Tuning a nanobody against a resolvase-like protein from Nocardia

Our target is a resolvase-like protein from Nocardia, possibly just one domain of it. The site is a helical surface with neighboring loops, mixing hydrophobic and charged side chains. The binder is a nanobody. Every complex here is a model, and every binding outcome is a prediction rather than a measurement.

Here is the target: MSDAIVLEGIAIGYLRTDVSGDSFDLHKAAIEHLAKRWGYDVKEIVLADEHTPEPIEYLKAIARVSKADAVFTLSARHFDGCTVPADLIAVCDVVTVADKQTFARQIPSPFEFRSVTPPNKETK

And here is the starting nanobody: QVQLQESGGGLVQAGGSLRLSCAASGSGVVIVSMGWYRQAPGKQRELLASITGSGRTKYADSVKDRFTISRDNAKNTVYLQINSLKPEDTAVYYCNSRVVGLSYRLEEYWGQGTQVTVSS

Numbering runs sequentially along each chain, with no antibody scheme, and substitutions are always in the binder. At the start, the binder's CDR1 and CDR3 loops lie against the target helix running from E57 to S66, while CDR2 faces the target's E54 and E57. Each variant is built on, and compared with, the best design so far, which we'll call the working design.

We begin with S27R, G53R and Y104D together, which in our computational screen are predicted to weaken binding greatly. The binder's Y104, in CDR3, rests against the target's E44, I62, V65 and S66. Aspartate removes that ring and brings negative charge toward E44, a plausible problem. But the variant has no reliable pose, and the new arginines in CDR1 and CDR2 may share the blame.

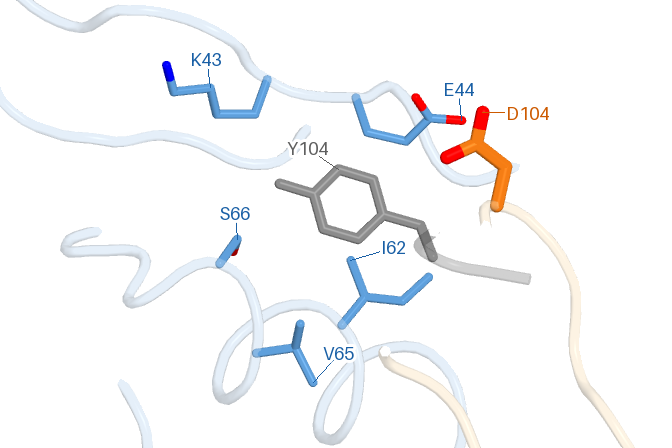
Y104D laid onto the earlier pose near target E44, I62, V65 and S66, with the old side chain gray, the new one orange and target residues blue. In every panel, a dashed line is a polar contact in that particular model; a bond that most other predictions lack is treated as absent in the text.

As a result of Y104R alone, predicted affinity decreases. Arginine could in principle pair with the target's E44, but the model finds no convincing arrangement. Perhaps, in this setting, it cannot make up for the ring's packing on I62 and V65.

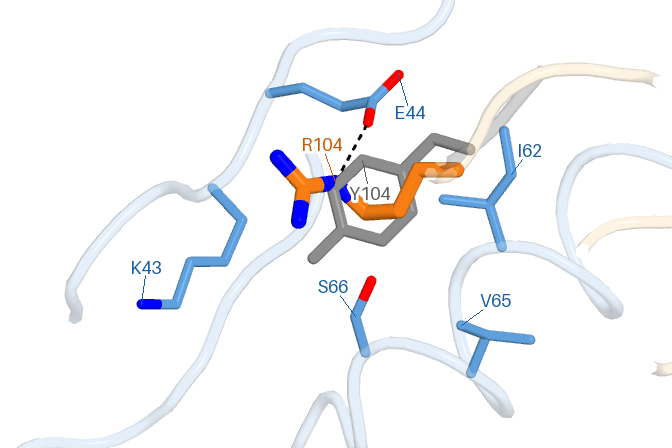
Y104R near target E44, I62, V65 and S66.

If the binder takes on T52N, its engagement with the target will likely be badly impaired. This CDR2 threonine sits against the target's E54 and E57. Asparagine lacks its branched shape, which may matter, though the pose is too uncertain to say.

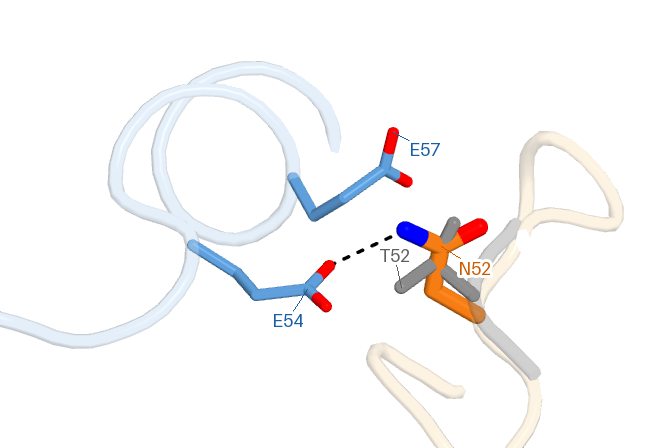
T52N beside target E54 and E57.

Predicted binding by the G53S variant resembles that of the working design. The CDR2 glycine only grazes the target's E57 and F113, whereas serine hydrogen-bonds to E57. Extra hydrogen bonds don't automatically pay, possibly because both partners must give up water.

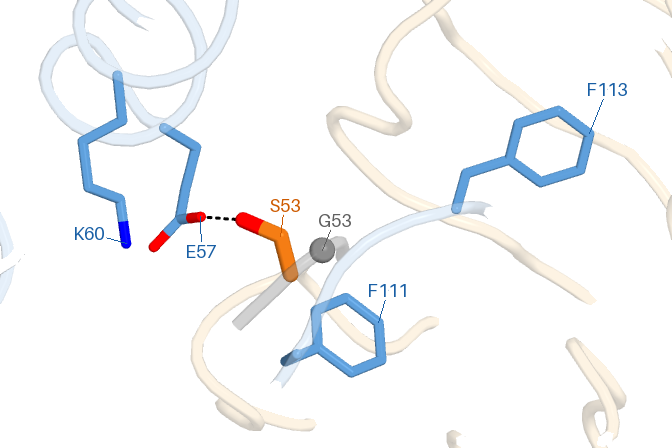
G53S with target E57, K60, F111 and F113.

Honestly, the S27N mutant looks like a wash in the model. Neither serine nor asparagine at this CDR1 position keeps steady contact with the target, so there is little to gain or lose.

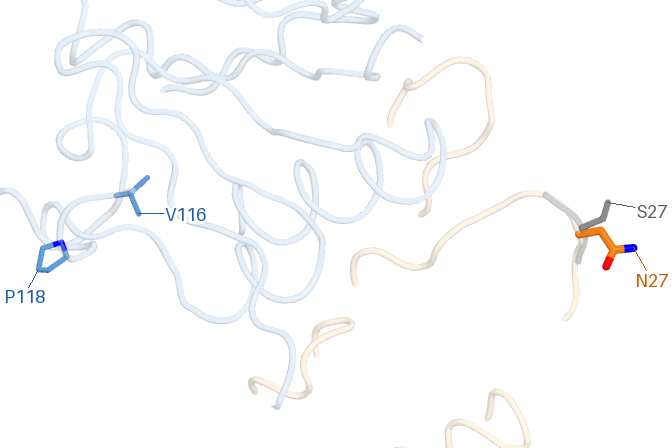
S27N with target V116 and P118.

The combination of T52K, R56E and Y104S is predicted to weaken binding sharply, and no dependable pose emerges. The binder's R56 forms a salt bridge with the target's E54, which glutamate could turn into repulsion. Serine also removes the ring at 104, and lysine replaces a compact threonine. We can't separate these effects.

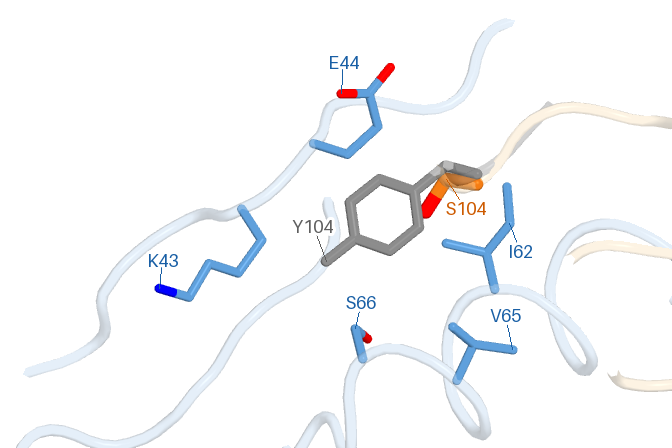
Y104S laid onto the earlier pose near target E44, I62, V65 and S66.

As a result of T52N, R98W and Y104R together, predicted affinity increases, and the pose shifts. The binder's N52 adds a hydrogen bond to the target's E54. In CDR3, R98 had no steady contact, but W98 lies against the target's P53, as the binder's L106 now does too. R104 makes a salt bridge with the target's E44 and a hydrogen bond to S66, while still touching I62. In exchange, the binder's V30 leaves the target's R64 and V65, and its R56 lets go of E54.

Notice that two of these substitutions were each unfavorable alone. Tryptophan may support a pose that suits them, but it was never added by itself, so the credit belongs to the trio. All three go into the working design.

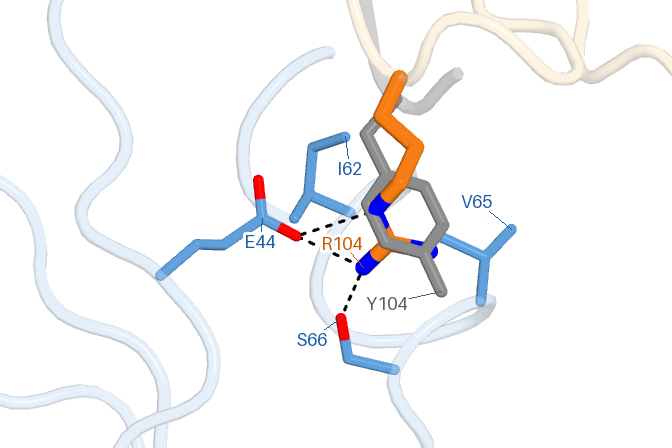
Y104R near target E44, I62, V65 and S66, with the old binder laid onto the new pose.

If the binder now takes on R104F, its engagement will likely be impaired. Phenylalanine packs against the target's E44, I62, V65 and S66, and the binder's L102 reaches V65. But the salt bridge to E44 and the hydrogen bond to S66 disappear. In this pose, those polar links seem to be worth more than broader packing.

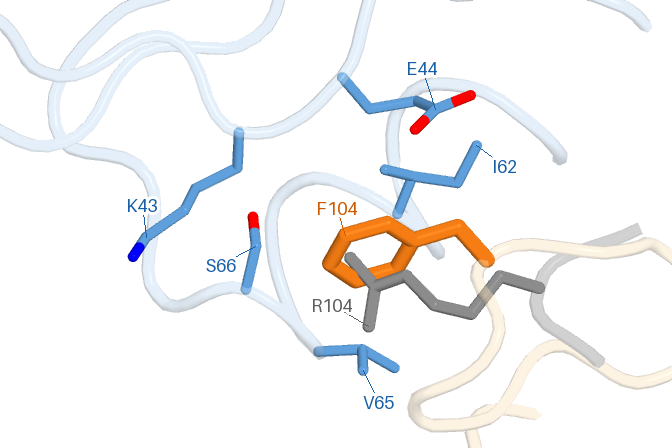
R104F near target E44, I62, V65 and S66.

Modeled binding by the K58R variant is much like that of the working design. The CDR2 lysine pairs with the target's E54, while arginine finds no steady partner. That suggests this salt bridge contributes little. We keep the lysine.

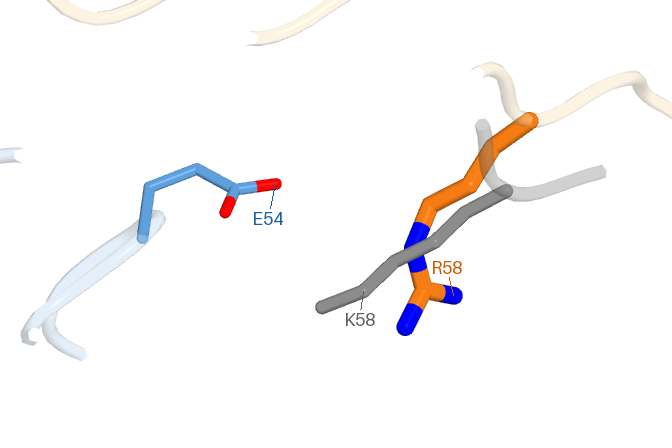
K58R near target E54.

The L106H mutant looks like a big step backward in the prediction. This CDR3 leucine nestles against the target's P53 and Y58. Histidine is flatter and more polar, probably a poor match for that hydrophobic patch, and the model can no longer place the binder with confidence.

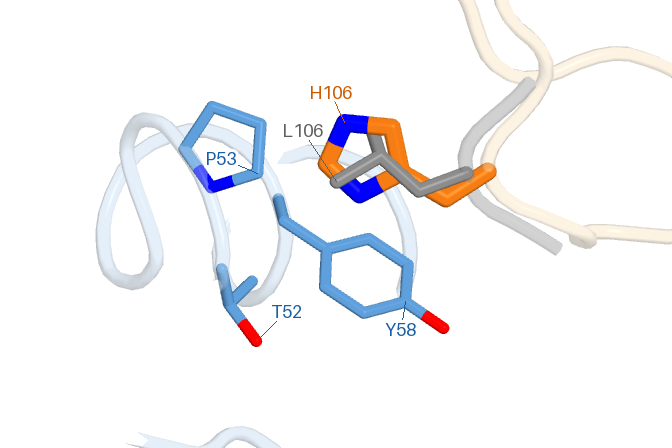
L106H laid onto the earlier pose near target T52, P53 and Y58.

In our screen, G53T is predicted to leave binding about unchanged. Threonine hydrogen-bonds to the target's E57, which glycine only brushes, but the bond brings no clear benefit. Glycine stays.

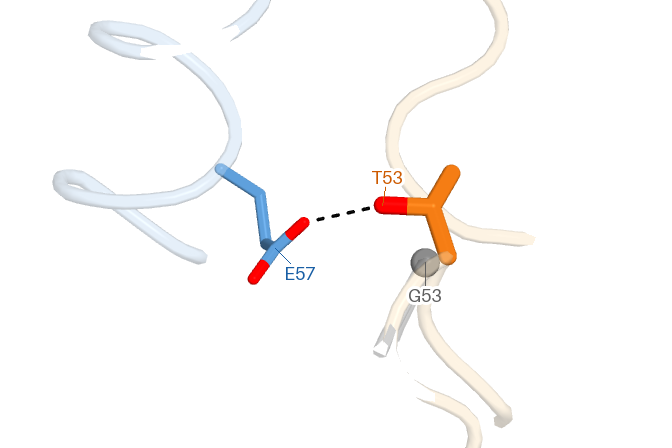
G53T beside target E57.

With S54R, V100W and R104W together, predicted affinity falls steeply. The binder's S54 hydrogen-bonds to the target's E57 and K60, its V100 fits against Y58 and A61, and its R104 pairs with E44. Bulkier residues could crowd these spots, and arginine at 54 could repel K60. With no trustworthy pose, we can't single out a cause.

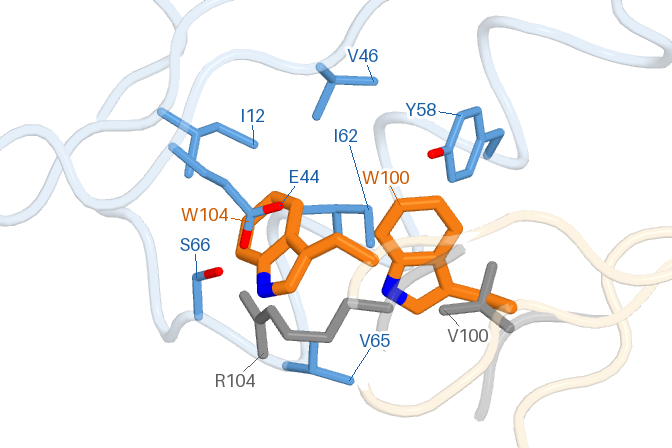
R104W and V100W laid onto the earlier pose near target E44, Y58, I62, V65 and S66.

If the binder takes on R104E, its engagement will likely be severely impaired. The pose becomes uncertain, but the natural inference is electrostatic: a positive partner for the target's E44 has been replaced by another negative charge.

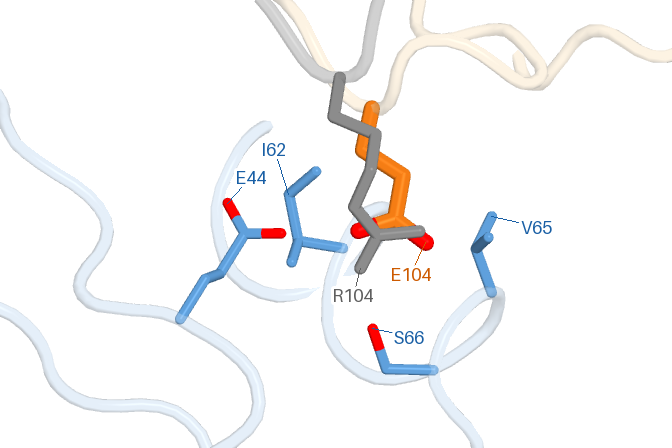
R104E near target E44, I62, V65 and S66.

Now G53S again, on the current background. Predicted binding by this variant surpasses that of the working design. Serine turns glycine's glancing touch on the target's E57 into a hydrogen bond. Yet threonine bonded to E57 too, as did serine in the starting design, both without benefit, so the contacts alone don't explain the gain. We carry S53 forward.

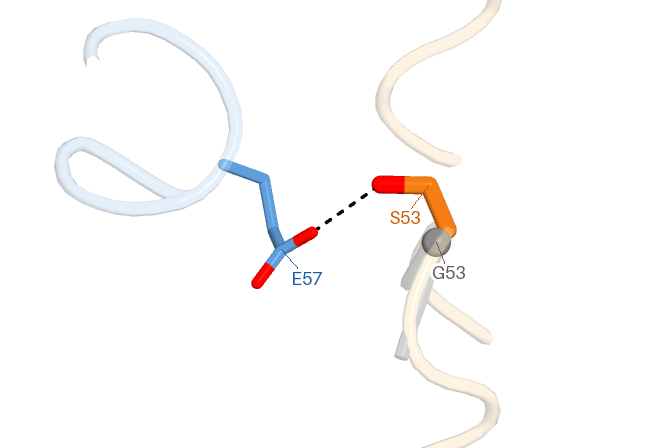
G53S beside target E57.

Honestly, the V32D mutant looks like a major step backward in the model, with no clear pose. The CDR1 valine lies against the target's E57 and Y58. Aspartate would trade that nonpolar contact for a negative charge beside a glutamate, which probably explains the loss.

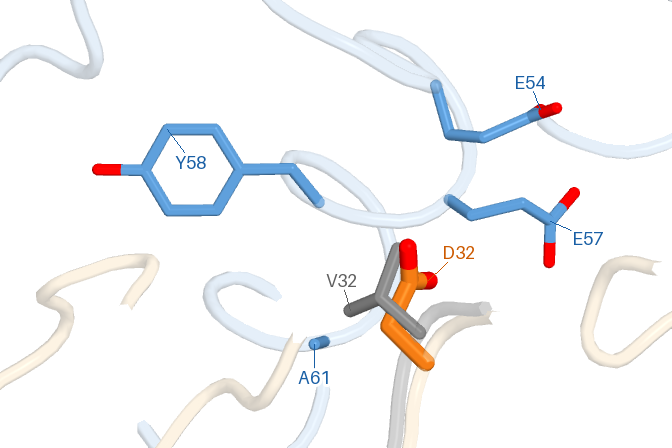
V32D laid onto the earlier pose near target E54, E57, Y58 and A61.

V30I is predicted to strengthen binding. In CDR1, valine touches only the target's A61, while isoleucine, one carbon larger, reaches R64 as well. It seems to fill a little more space along the helix while keeping the same branched, hydrophobic character. I30 joins the working design.

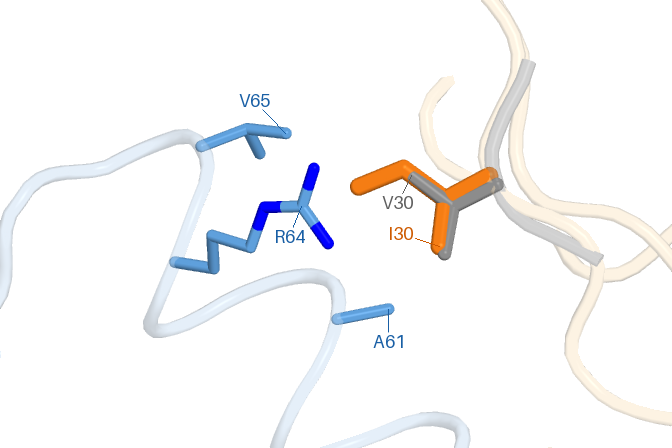
V30I near target A61, R64 and V65.

As a result of N52P, S53R and R104Y, predicted affinity drops sharply. Proline still touches the target's E54 but loses the hydrogen bond. Arginine at 53 gives up the bond to E57 and sits near the target's like-charged R64. Tyrosine packs broadly but forfeits the salt bridge to E44. Elsewhere, the binder's V32 gains contact with the target's Y58, but its R56 loses the salt bridges it had by now formed with E57 and D87. Any of these losses could contribute.

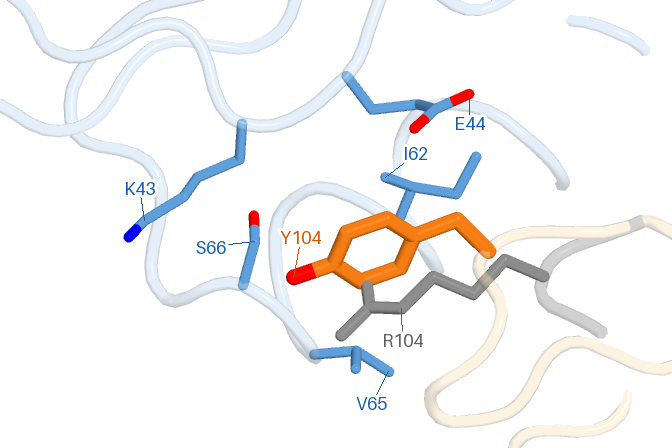
R104Y near target E44, I62, V65 and S66.

If the binder takes on W98Q, its engagement will likely be greatly impaired. Both side chains touch the target's P53, so the mere presence of contact doesn't explain the difference. Proline stacks well on aromatic rings, and tryptophan presumably offers a broad face that glutamine cannot.

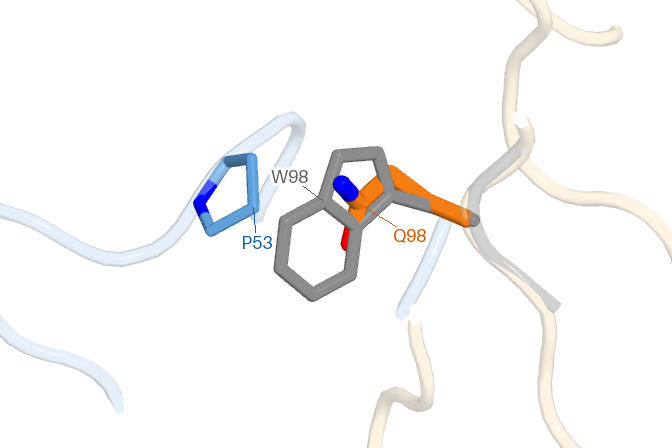
W98Q beside target P53, with the old binder laid onto the new pose.

The best design overall carries V30I, T52N, G53S, R98W and Y104R. It is predicted to bind far better than the start, with a confidently modeled interface.

Here is its sequence: QVQLQESGGGLVQAGGSLRLSCAASGSGVIIVSMGWYRQAPGKQRELLASINSSGRTKYADSVKDRFTISRDNAKNTVYLQINSLKPEDTAVYYCNSWVVGLSRRLEEYWGQGTQVTVSS

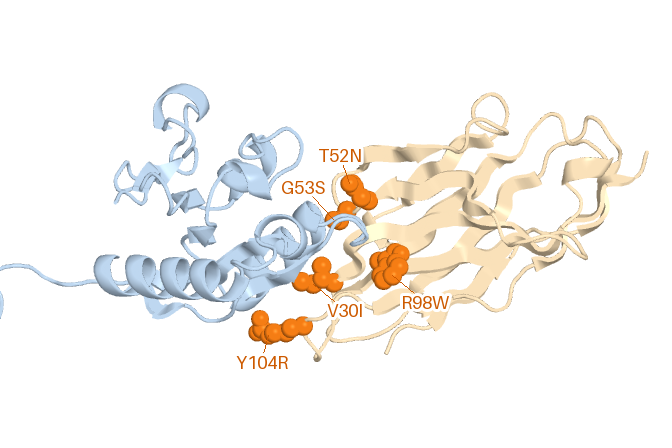
The whole final complex, with the target pale blue, the binder pale orange and the side chains that differ from the start as orange spheres.

So what does this target want? The predictions favor hydrophobic cover over its P53, Y58 and A61, supplied by the binder's W98, L106 and V100, with I30 extending to the target's R64 and V32 resting against E54 and E57. They favor small hydrogen-bonding residues at binder positions 52 to 54, facing the target's E54, E57 and K60. And they favor arginine at binder position 104, pairing with the target's E44, although the arginine and N52 are favored only in the shifted pose that arrives with W98. The binder's R56 adds salt bridges to the target's E57 and D87, while positions 27 and 58 tolerate the conservative changes tried.

The predictions argue against acidic residues at binder positions 32 and 104, and against polar replacements at 98 and 106. Large residues at 53, 54 and 100 also deserve caution, though they appear only in combinations. Above all, the predicted value of a substitution depends on the design around it.